The target is a thioesterase domain-containing protein from the grasses (Poaceae), possibly a single domain of it, with the sequence: MKEMKKSFAQRVRQQVNAAQSGKQASANAVAGNMDGESPPPPPPAALRLAAMARKWLENPCDSLARSREHACGDAFNTVVMPGFRVSLAEPGRLVCSFRVPATVTDADGRWHAGAMAAAVDNLCSAVVYTADGVHRFTVNQAMSFFSPAAHGEEVEMDGRVAHRKGKMTAAVVEVRRKASGELVAIGRQWMTSTRARPEKNGGSRSKL

The starting binder is a nanobody (VHH), numbered sequentially along its chain: EVQLVESGGGLVQAGGSLRLSCVASGIDIEGYAMAWYRQPPGNERDWVATIGGSFTEYADSVKGRFTVSRDNAKNTLYLQMNSLEPEDTATYYCWDLTSKIWGQGTLVTVSS

A model of the two together, with the target as the first chain:
């Protein structure tokens, strides 16, 4: 309902404006300050990349009846990804909400750790794609699980580019209960544009 | 901390050329989307060009005259501006799409 982060987004913008007015020759160096709350229109590519990432995350295979070009790469994503909604999409950052459906729960009624890891991998792939428009391959993923999320619970997944080095990009995803902000899991993932070998890509992650 | 520093601006005659540089520190720019913007005197900041991992884009007003590029070894973004016209007079800024960081700008003045 009230996105707890609506105030957060406003706080970030406010800090940028305050820093510009406080530290720089405000009027001249104030490209962000000129439009106080909104920067100049983003480049066309930024809008396109964000829109494609949102579409991919929210529509895992809504055209399964079509040819193979509309398959999400495999049936796995049709189980893992339905119900994802993007609330923020910008270069290098995506915020999504997700209510845990029964189809991805374990025997204890908790969001299955493997399904969560797969969702994190897909979100990292989308996040990195918004930063440069390049499909990247997963090099590794590290997951830390702090508390379970039950069937029917809503979580917020905040994914962002955390580090860039050469052809490697690190993304981090924080998974939190939307109601309380309690940390459910953290995922970290390195991705590369350079294939280790001339082999086919790993399915849907590389189809962004 | 991420910083972008533009340089290479100055006064140039119409029809002339300039190359702007944007040196990045605190991030690697290789393979990431970076953009050039410009703010003409008394006007809004306008998008000029974008370079990504596999693409470049240009505003219609500069297409064919301006070229965006980068030198990954120097972590530097470039804007080569040819056939300059008085309408190209502006402060030019580089911008990192992901970090949302702006440089301080470099002034280009094109005299007729």
């Amino acid at each position: 309902m009230k996105e707890m982060k609506k105030s957060f987004a406003q706080r970030v913008r406010q800090q940028v404006n305050a820093a510009q007015s406080g530290k720089q020759a405000s009027a001249n160096a104030v490209a962000g300050n000129m439009d106080g709350e909104s920067p100049p229109p983003p480049p066309p590519a930024a809008l396109r990349l964000a829109a494609m990432a949102r579409k991919w995350l929210e529509n895992p295979c809504d055209s399964l009846a079509r040819s193979r070009e509309h398959a999400c790469g495999d049936a796995f994503n049709t189980v893992v990804m339905p119900g994802f909604r993007v609330s923020l999409a910008e270069p290098g950052r995506l915020v999504c909400s997700f209510r845990v459906p029964a189809t991805v729960t374990d025997a204890d009624g908790r969001w299955h750790a493997g399904a969560m890891a797969a969702a994190v991998d897909n979100l990292c792939s989308a996040v990195v794609y918004t930063a440069d428009g390049v499909h990247r391959f997963t090099v590794n993923q590290a997951m830390s699980f702090f508390s379970p999320a039950a069937h029917g619970e809503e979580v917020e997944m905040d994914g962002r580019v955390a580090h860039r080095k050469g052809k490697m990009t690190a993304a981090v995803v924080e998974v939190r209960r939307k109601a309380s902000g309690e940390l459910v899991a953290i995922g970290r993932q390195w991705m590369t544009s350079t294939r280790a070998r001339p082999e086919k890509n790993g399915g849907s992650r590389s189809k962004l | 901390e991420v910083q972008l520093v533009e340089s290479g601006g100055g006064l140039v005659q119409a029809g002339g050329s300039l190359r702007l540089s944007c040196v990045a520190s605190g991030i690697d720019i290789e393979g990431y989307a970076m953009a050039w913007y410009r703010q003409p005197p008394g006007n809004e900041r306008d998008w000029v060009a974008t370079i990504g991992g596999s693409f470049t884009e240009y505003a219609d007003s500069v297409k064919g005259r301006f070229t965006v590029s980068r030198d990954n070894a120097k972590n530097t973004l470039y804007l080569q501006m040819n056939s300059l016209e008085p309408e190209d007079t502006a402060t030019y800024y580089c911008w990192d799409l992901t970090s949302k960081i702006w440089g301080q700008g470099t002034l280009v003045t094109v005299s007729s």

All structures and changes in binding described here are computational predictions, and none has been observed in an experiment.

The first mutant, p.Leu97Thr, deserves attention because it is predicted to impair binding severely. In the starting design, Leu97 of the binder's CDR3 rests against the target's Pro43, Ala46 and Pro91, a wholly nonpolar patch. With threonine, the binder can no longer be placed on the target with confidence. A shorter side chain bearing a hydroxyl probably covers this patch poorly, and Leu97 is kept.

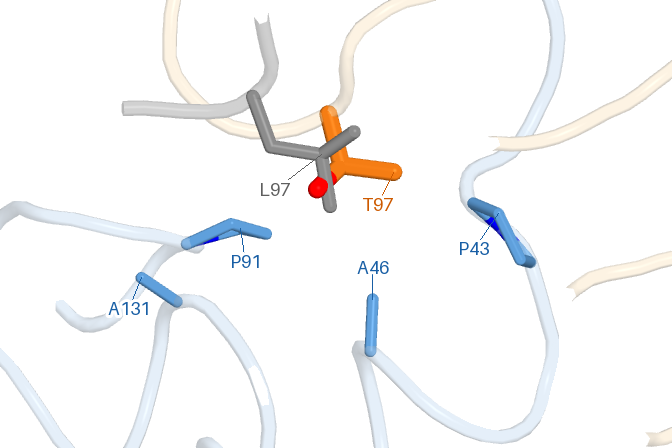
The p.Leu97Thr site, with the old side chain in gray, the new one in orange and the target's Pro43, Ala46, Pro91 and Ala131 in blue. In every panel, a dashed line is a polar contact in that particular model; the text goes by what most predictions agree on, which may be fewer bonds.

Applied to the same starting design, p.Leu97Phe yields a much looser predicted binder. Phenylalanine preserves the hydrophobic character that suits the target's Pro43, Ala46 and Pro91, yet no reliable pose emerges. Taken with the threonine result, this suggests that shape matters as well as chemistry: a flat, rigid ring may not fit where branched leucine does.

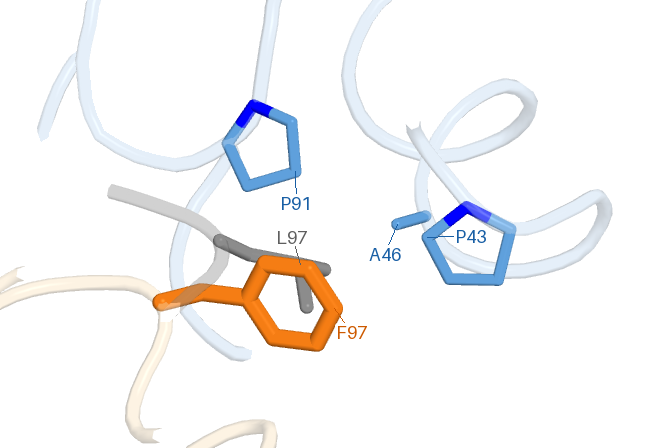
The p.Leu97Phe site beside the target's Pro43, Ala46 and Pro91.

The main point about p.Tyr32Trp is that it weakens the modelled interaction. The binder's Tyr32, in CDR1, lies against the target's Arg164 and hydrogen-bonds to its Thr169. Tryptophan could in principle also stack on an arginine, but the mutant's placement is uncertain. Its larger ring system may be hard to accommodate, and tyrosine stays.

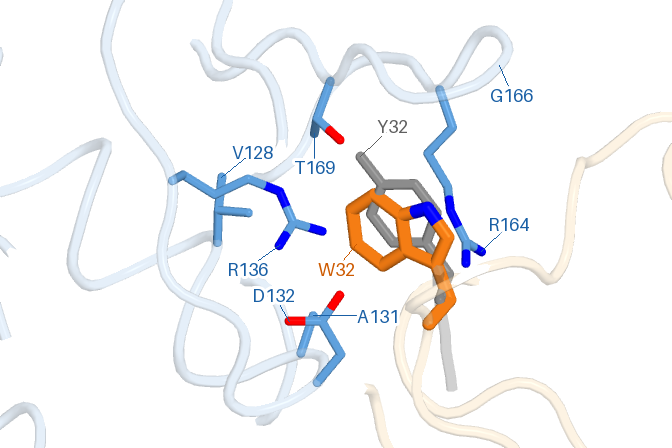
The p.Tyr32Trp site among target residues including Ala131, Asp132, Arg164 and Thr169.

With p.Tyr32Asp, the predicted association deteriorates sharply. An acid might seem a natural partner for the target's Arg164, but no dependable pose replaces the one in which tyrosine touched that residue and Thr169. The target's Asp132 is also nearby, so the carboxylate may meet a like charge while offering little surface for packing.

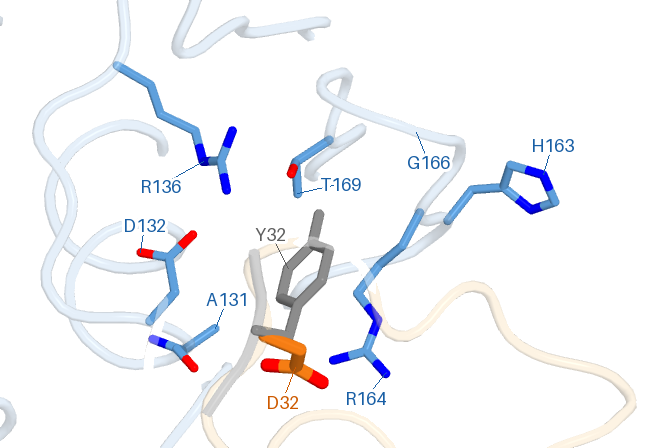
The p.Tyr32Asp mutant overlaid on the earlier pose, near the target's Asp132, Arg136, Arg164 and Thr169.

The edit p.Thr98Lys merits a look, as it greatly impairs computed binding. The binder's Thr98, in CDR3, sits against Val161 on a target strand, and the lysine mutant has no trustworthy pose. A long, positively charged side chain is plausibly a poor match for a nonpolar spot close to the target's Arg164. The starting design remains the best design so far.

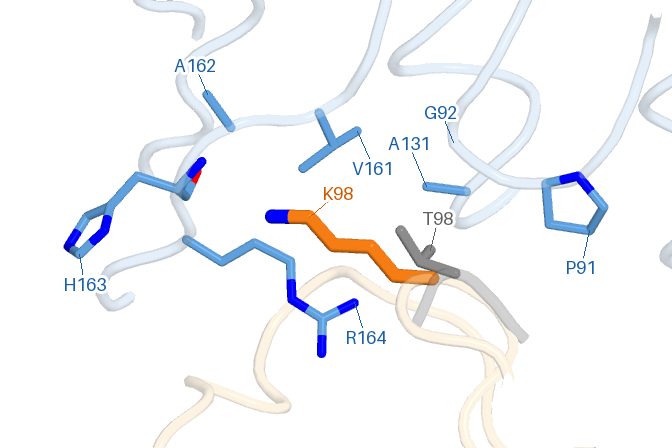
The p.Thr98Lys mutant overlaid on the earlier pose, near the target's Pro91, Ala131, Val161 and Arg164.

Introducing p.Glu57Asp gives a binder expected to be far looser. Glu57, in the binder's CDR2, forms a salt bridge with the target's Arg48, packs against its Ala45 and hydrogen-bonds to the backbone of that alanine. Aspartate keeps the charge but is one methylene shorter, and the model cannot settle on a complex. Glutamate's reach may be needed to engage both residues of this target helix at once.

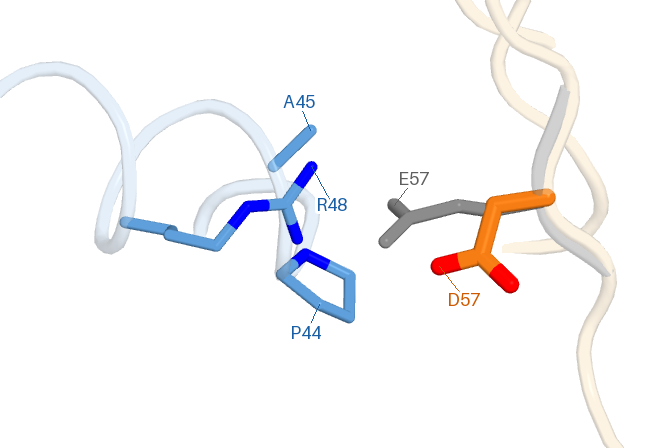
The p.Glu57Asp mutant overlaid on the earlier pose, beside the target's Pro44, Ala45 and Arg48.

What matters about the pair p.Glu57Leu and p.Asp96Asn is that it greatly weakens the predicted interaction. Each edit removes a binder charge engaged in a salt bridge: Glu57 with the target's Arg48, and Asp96, in CDR3, with its Arg164. The resulting pose is too uncertain to read. Loss of charge pairing is a reasonable explanation, although the damage cannot be divided between the edits. Both acids are retained.

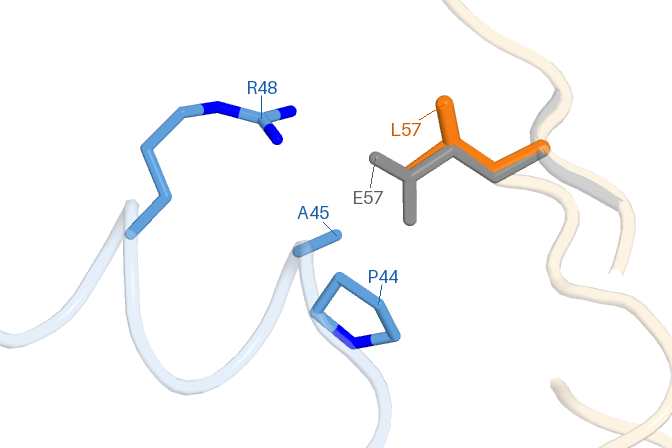
The p.Glu57Leu edit of the double mutant, overlaid on the earlier pose beside the target's Pro44, Ala45 and Arg48.

With p.Tyr32Arg, association appears much poorer in the model. The tyrosine's contacts with the target's Arg164 and Thr169 give way to an ill-defined complex. A long cation may be repelled by the target's Arg164 and nearby Arg136. Since aspartate also fares badly, the position seems unreceptive to charge of either sign.

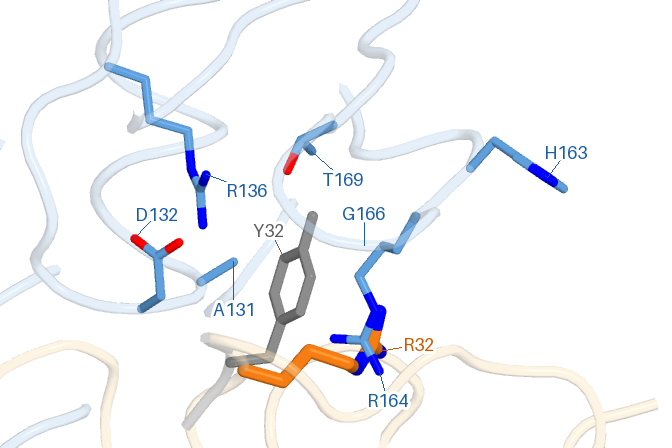
The p.Tyr32Arg mutant overlaid on the earlier pose, near the target's Asp132, Arg136, Arg164 and Thr169.

The combination of p.Asp28Glu and p.Glu57Asp is of interest because it is predicted to impair binding heavily. In CDR1, the binder's Asp28 hydrogen-bonds through its backbone to the target's Arg164 and also bonds to the backbone of the target's Gly166. The mutant lengthens this acid while shortening the one facing the target's Arg48, and finds no convincing pose. As p.Glu57Asp is very damaging alone, little can be concluded about p.Asp28Glu. Neither is kept.

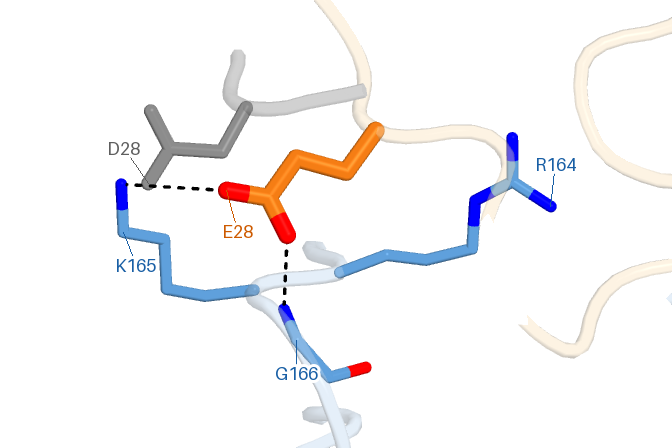
The p.Asp28Glu site beside the target's Arg164, Lys165 and Gly166.

Applied together, p.Gly53Asp and p.Thr98Val yield a tighter predicted binder. At binder position 53, in CDR2, a backbone-to-backbone hydrogen bond with the target's Asp132 gives way to packing on its Val134. At position 98, valine keeps the contact with the target's Val161 and also reaches Pro91, Gly92 and Ala131. Exchanging threonine's hydroxyl for a methyl plausibly suits this nonpolar hollow, but neither edit is tested alone, so the gain belongs to the pair.

The binder also shifts on the target: the backbone of its Gly31 gains a hydrogen bond to the target's Arg136, while that of its Asp28 loses the bond to Arg164. This mutant becomes the best design so far, and both edits are carried forward.

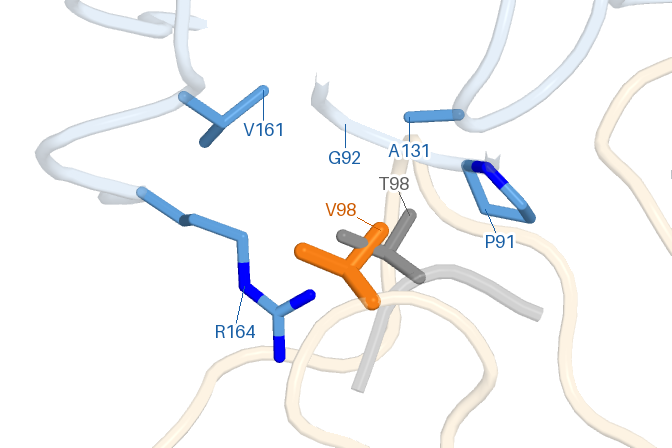
The p.Thr98Val site among the target's Pro91, Gly92, Ala131, Val161 and Arg164.

The notable feature of p.Asp96Tyr, made in this new background, is that it greatly weakens the computed interaction. A bulky neutral ring replaces the binder carboxylate that pairs with the target's Arg164, and the complex can no longer be modelled reliably. The result supports a role for the salt bridge, though crowding by the ring could also contribute. Asp96 stays.

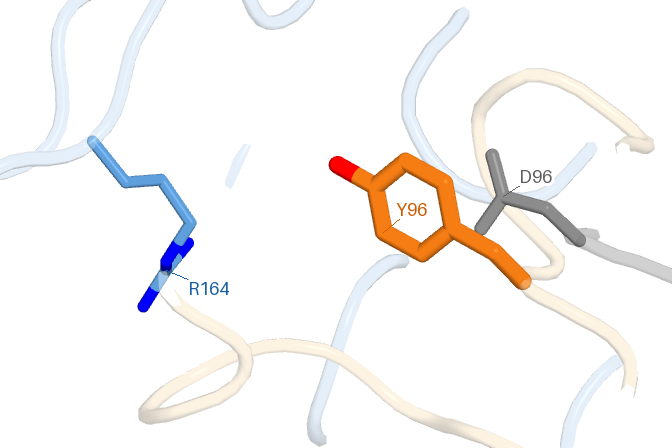
The p.Asp96Tyr site facing the target's Arg164.

With p.Tyr32Phe, the predicted association improves. In the best design so far, the binder's Tyr32 packs against the target's Ala131 and Arg164 but no longer hydrogen-bonds to Thr169. Phenylalanine keeps that packing, extends it to Val161 and Thr169, and makes a backbone hydrogen bond to the target's Asp132. The pose moves again, restoring the bond from the binder's Asp28 backbone to Arg164. Removing a hydroxyl that has lost its partner may let the residue settle more comfortably. The edit is carried forward.

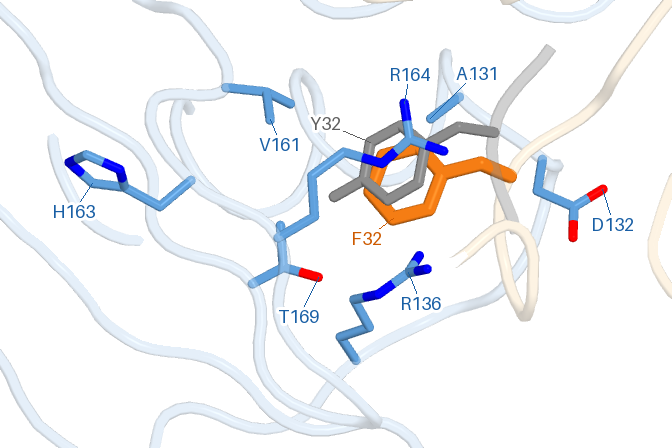
The p.Tyr32Phe site among target residues including Ala131, Asp132, Val161, Arg164 and Thr169.

The mutant combining p.Gly31Asp and p.Val98Ala repays examination, since its predicted binding is far worse. In the binder's CDR1, Asp31 keeps the backbone bond to the target's Arg136, touches Lys167 and hydrogen-bonds to Ser193. The smaller Ala98 still meets the target's Ala131 and Val161 but no longer reaches Pro91 or Gly92.

Elsewhere, the binder's Gly26 and Asp28 form backbone-to-backbone bonds with the target's Gly166, Asp28 loses its previous bonds to Arg164 and Gly166, and Phe32 parts from Ala131. Either the underfilled hollow or the rearranged CDR1 could be responsible, and the new hydrogen bonds evidently do not compensate. Both edits are dropped.

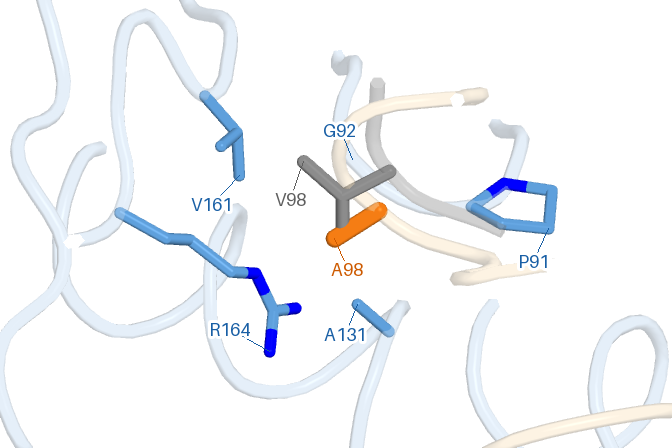
The p.Val98Ala site among the target's Pro91, Gly92, Ala131, Val161 and Arg164.

Applied to the best design so far, p.Phe32Thr yields a binder computed to be tighter. Threonine retains only the packing on the target's Arg164, giving up phenylalanine's contacts with Ala131, Asp132, Val161 and Thr169. The binder's Gly31 also loses its bond to the target's Arg136. In return, the binder's Glu30 comes to rest on the target's Gly166, and its Phe55 on Leu49.

The contacts at position 32 do not explain the gain, though a compact neutral residue may allow other parts of the binder to seat better. An aromatic ring is evidently not required in this background, and Thr32 is carried forward.

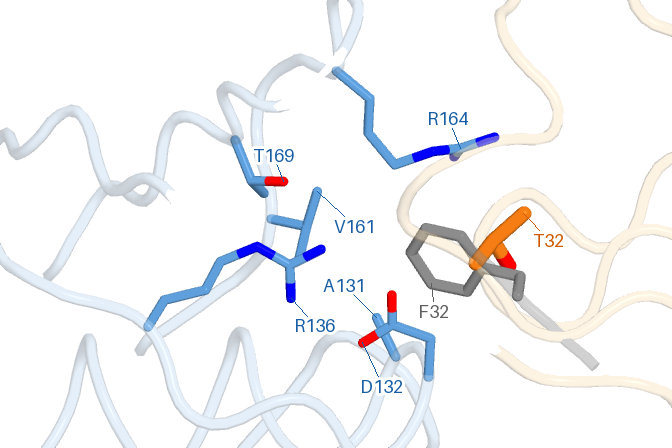
The p.Phe32Thr site among target residues including Ala131, Asp132, Val161, Arg164 and Thr169.

The essential fact about p.Glu30Lys is that it greatly weakens the modelled interaction. Glu30, in the binder's CDR1, makes a backbone hydrogen bond to the target's Arg164 and lies against Gly166 and Lys167. Lysine only grazes the target's Asp132, Gly166 and Lys167, and the binder's Ile27 loses its contact with Arg164. The likely cause is a positive charge brought up to an already basic stretch of the target. Glu30 is kept.

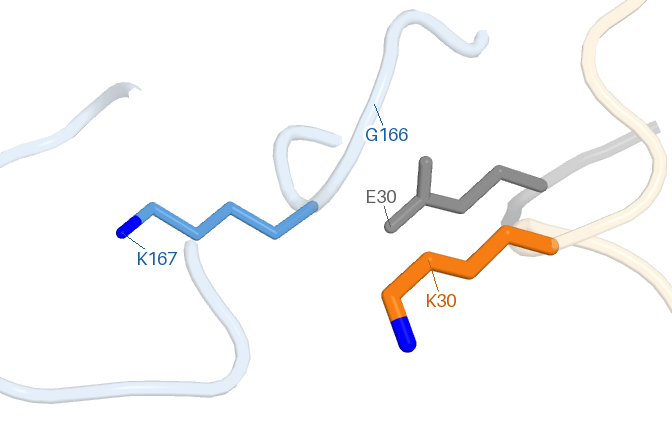
The p.Glu30Lys site beside the target's Gly166 and Lys167.

With p.Phe55Gln, the computed association falls off steeply. The binder's Phe55, in CDR2, covers Ala45 and Leu49 on the target helix, whereas glutamine makes no lasting contact. The pose shifts, with effects as far away as CDR1. There the binder's Gly26 and Asp28 bond backbone to backbone with the target's Gly166, and Asp28 packs against it, while the earlier hydrogen bonds of Asp28 and the contact of Glu30 with Gly166 disappear. The hydrophobic ring probably helps to hold the whole binder in position, and it stays.

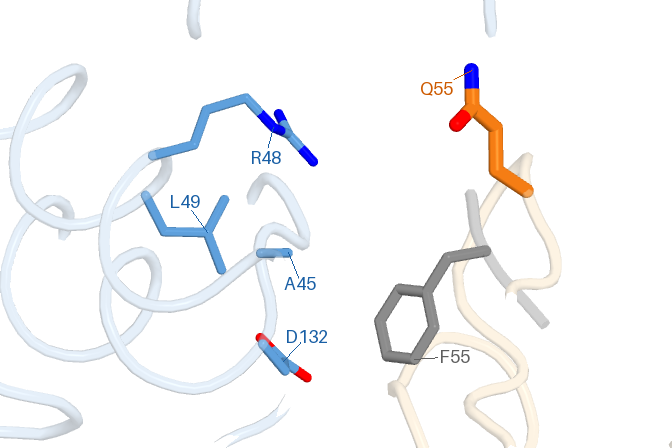
The p.Phe55Gln site near the target's Ala45, Arg48, Leu49 and Asp132.

The edit p.Glu30Val is worth considering because it leaves predicted binding about the same. The binder's Val30 keeps the backbone hydrogen bond to the target's Arg164 but no longer packs on Gly166 and Lys167. Neither that packing nor the negative charge therefore seems essential, which suggests that lysine does its harm by adding a positive charge. With no clear gain, the edit is not adopted.

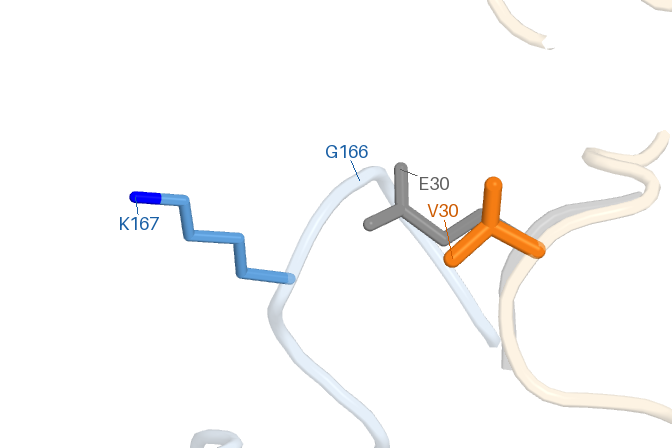
The p.Glu30Val site beside the target's Gly166 and Lys167.

The best design overall thus differs from the start by p.Tyr32Thr, p.Gly53Asp and p.Thr98Val. It has a confidently modelled interface and is predicted to bind far better than the starting nanobody. Its sequence is: EVQLVESGGGLVQAGGSLRLSCVASGIDIEGTAMAWYRQPPGNERDWVATIGDSFTEYADSVKGRFTVSRDNAKNTLYLQMNSLEPEDTATYYCWDLVSKIWGQGTLVTVSS

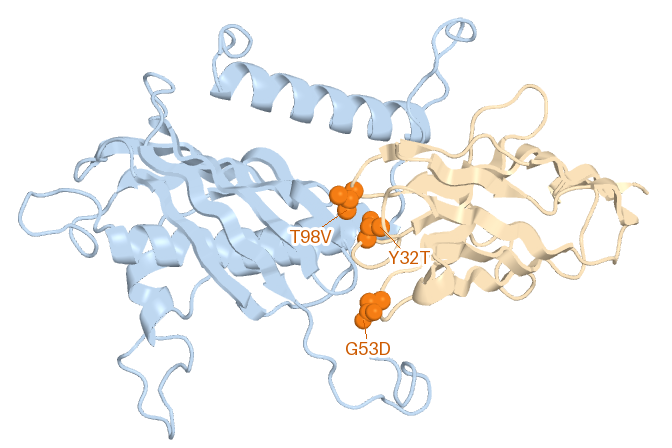
The whole final complex, with the target in pale blue, the binder in pale orange and the side chains that differ from the start as orange spheres.

The predictions favor a binder that covers this target's nonpolar surfaces closely and meets its arginines with acids. At binder position 97 they favor leucine, over threonine or phenylalanine, against the target's Pro43, Ala46 and Pro91, and at position 55 a hydrophobic ring against Ala45 and Leu49. Valine at 98 suits the hollow formed by the target's Pro91, Gly92, Ala131 and Val161, although its benefit is seen only together with the binder's Asp53. The binder's framework residues Tyr37, Arg45, Trp47 and Trp102, along with Trp95 of CDR3, line the target's proline run from Pro40 to Pro44, but their importance is untested.

For charge pairing, the predictions favor a full-length glutamate at binder position 57, facing the target's Arg48, and aspartate at 96, facing Arg164. CDR1 engages the target from Arg164 to Lys167, in good part through backbone hydrogen bonds. Within that loop, position 32 does best with a neutral residue, threonine above all, and position 30 accepts glutamate or valine. The modelled outcomes argue against positive charge at binder positions 30, 32 and 98, aspartate or tryptophan at 32, a polar amide in place of Phe55, and the loss or shortening of the salt-bridging acids.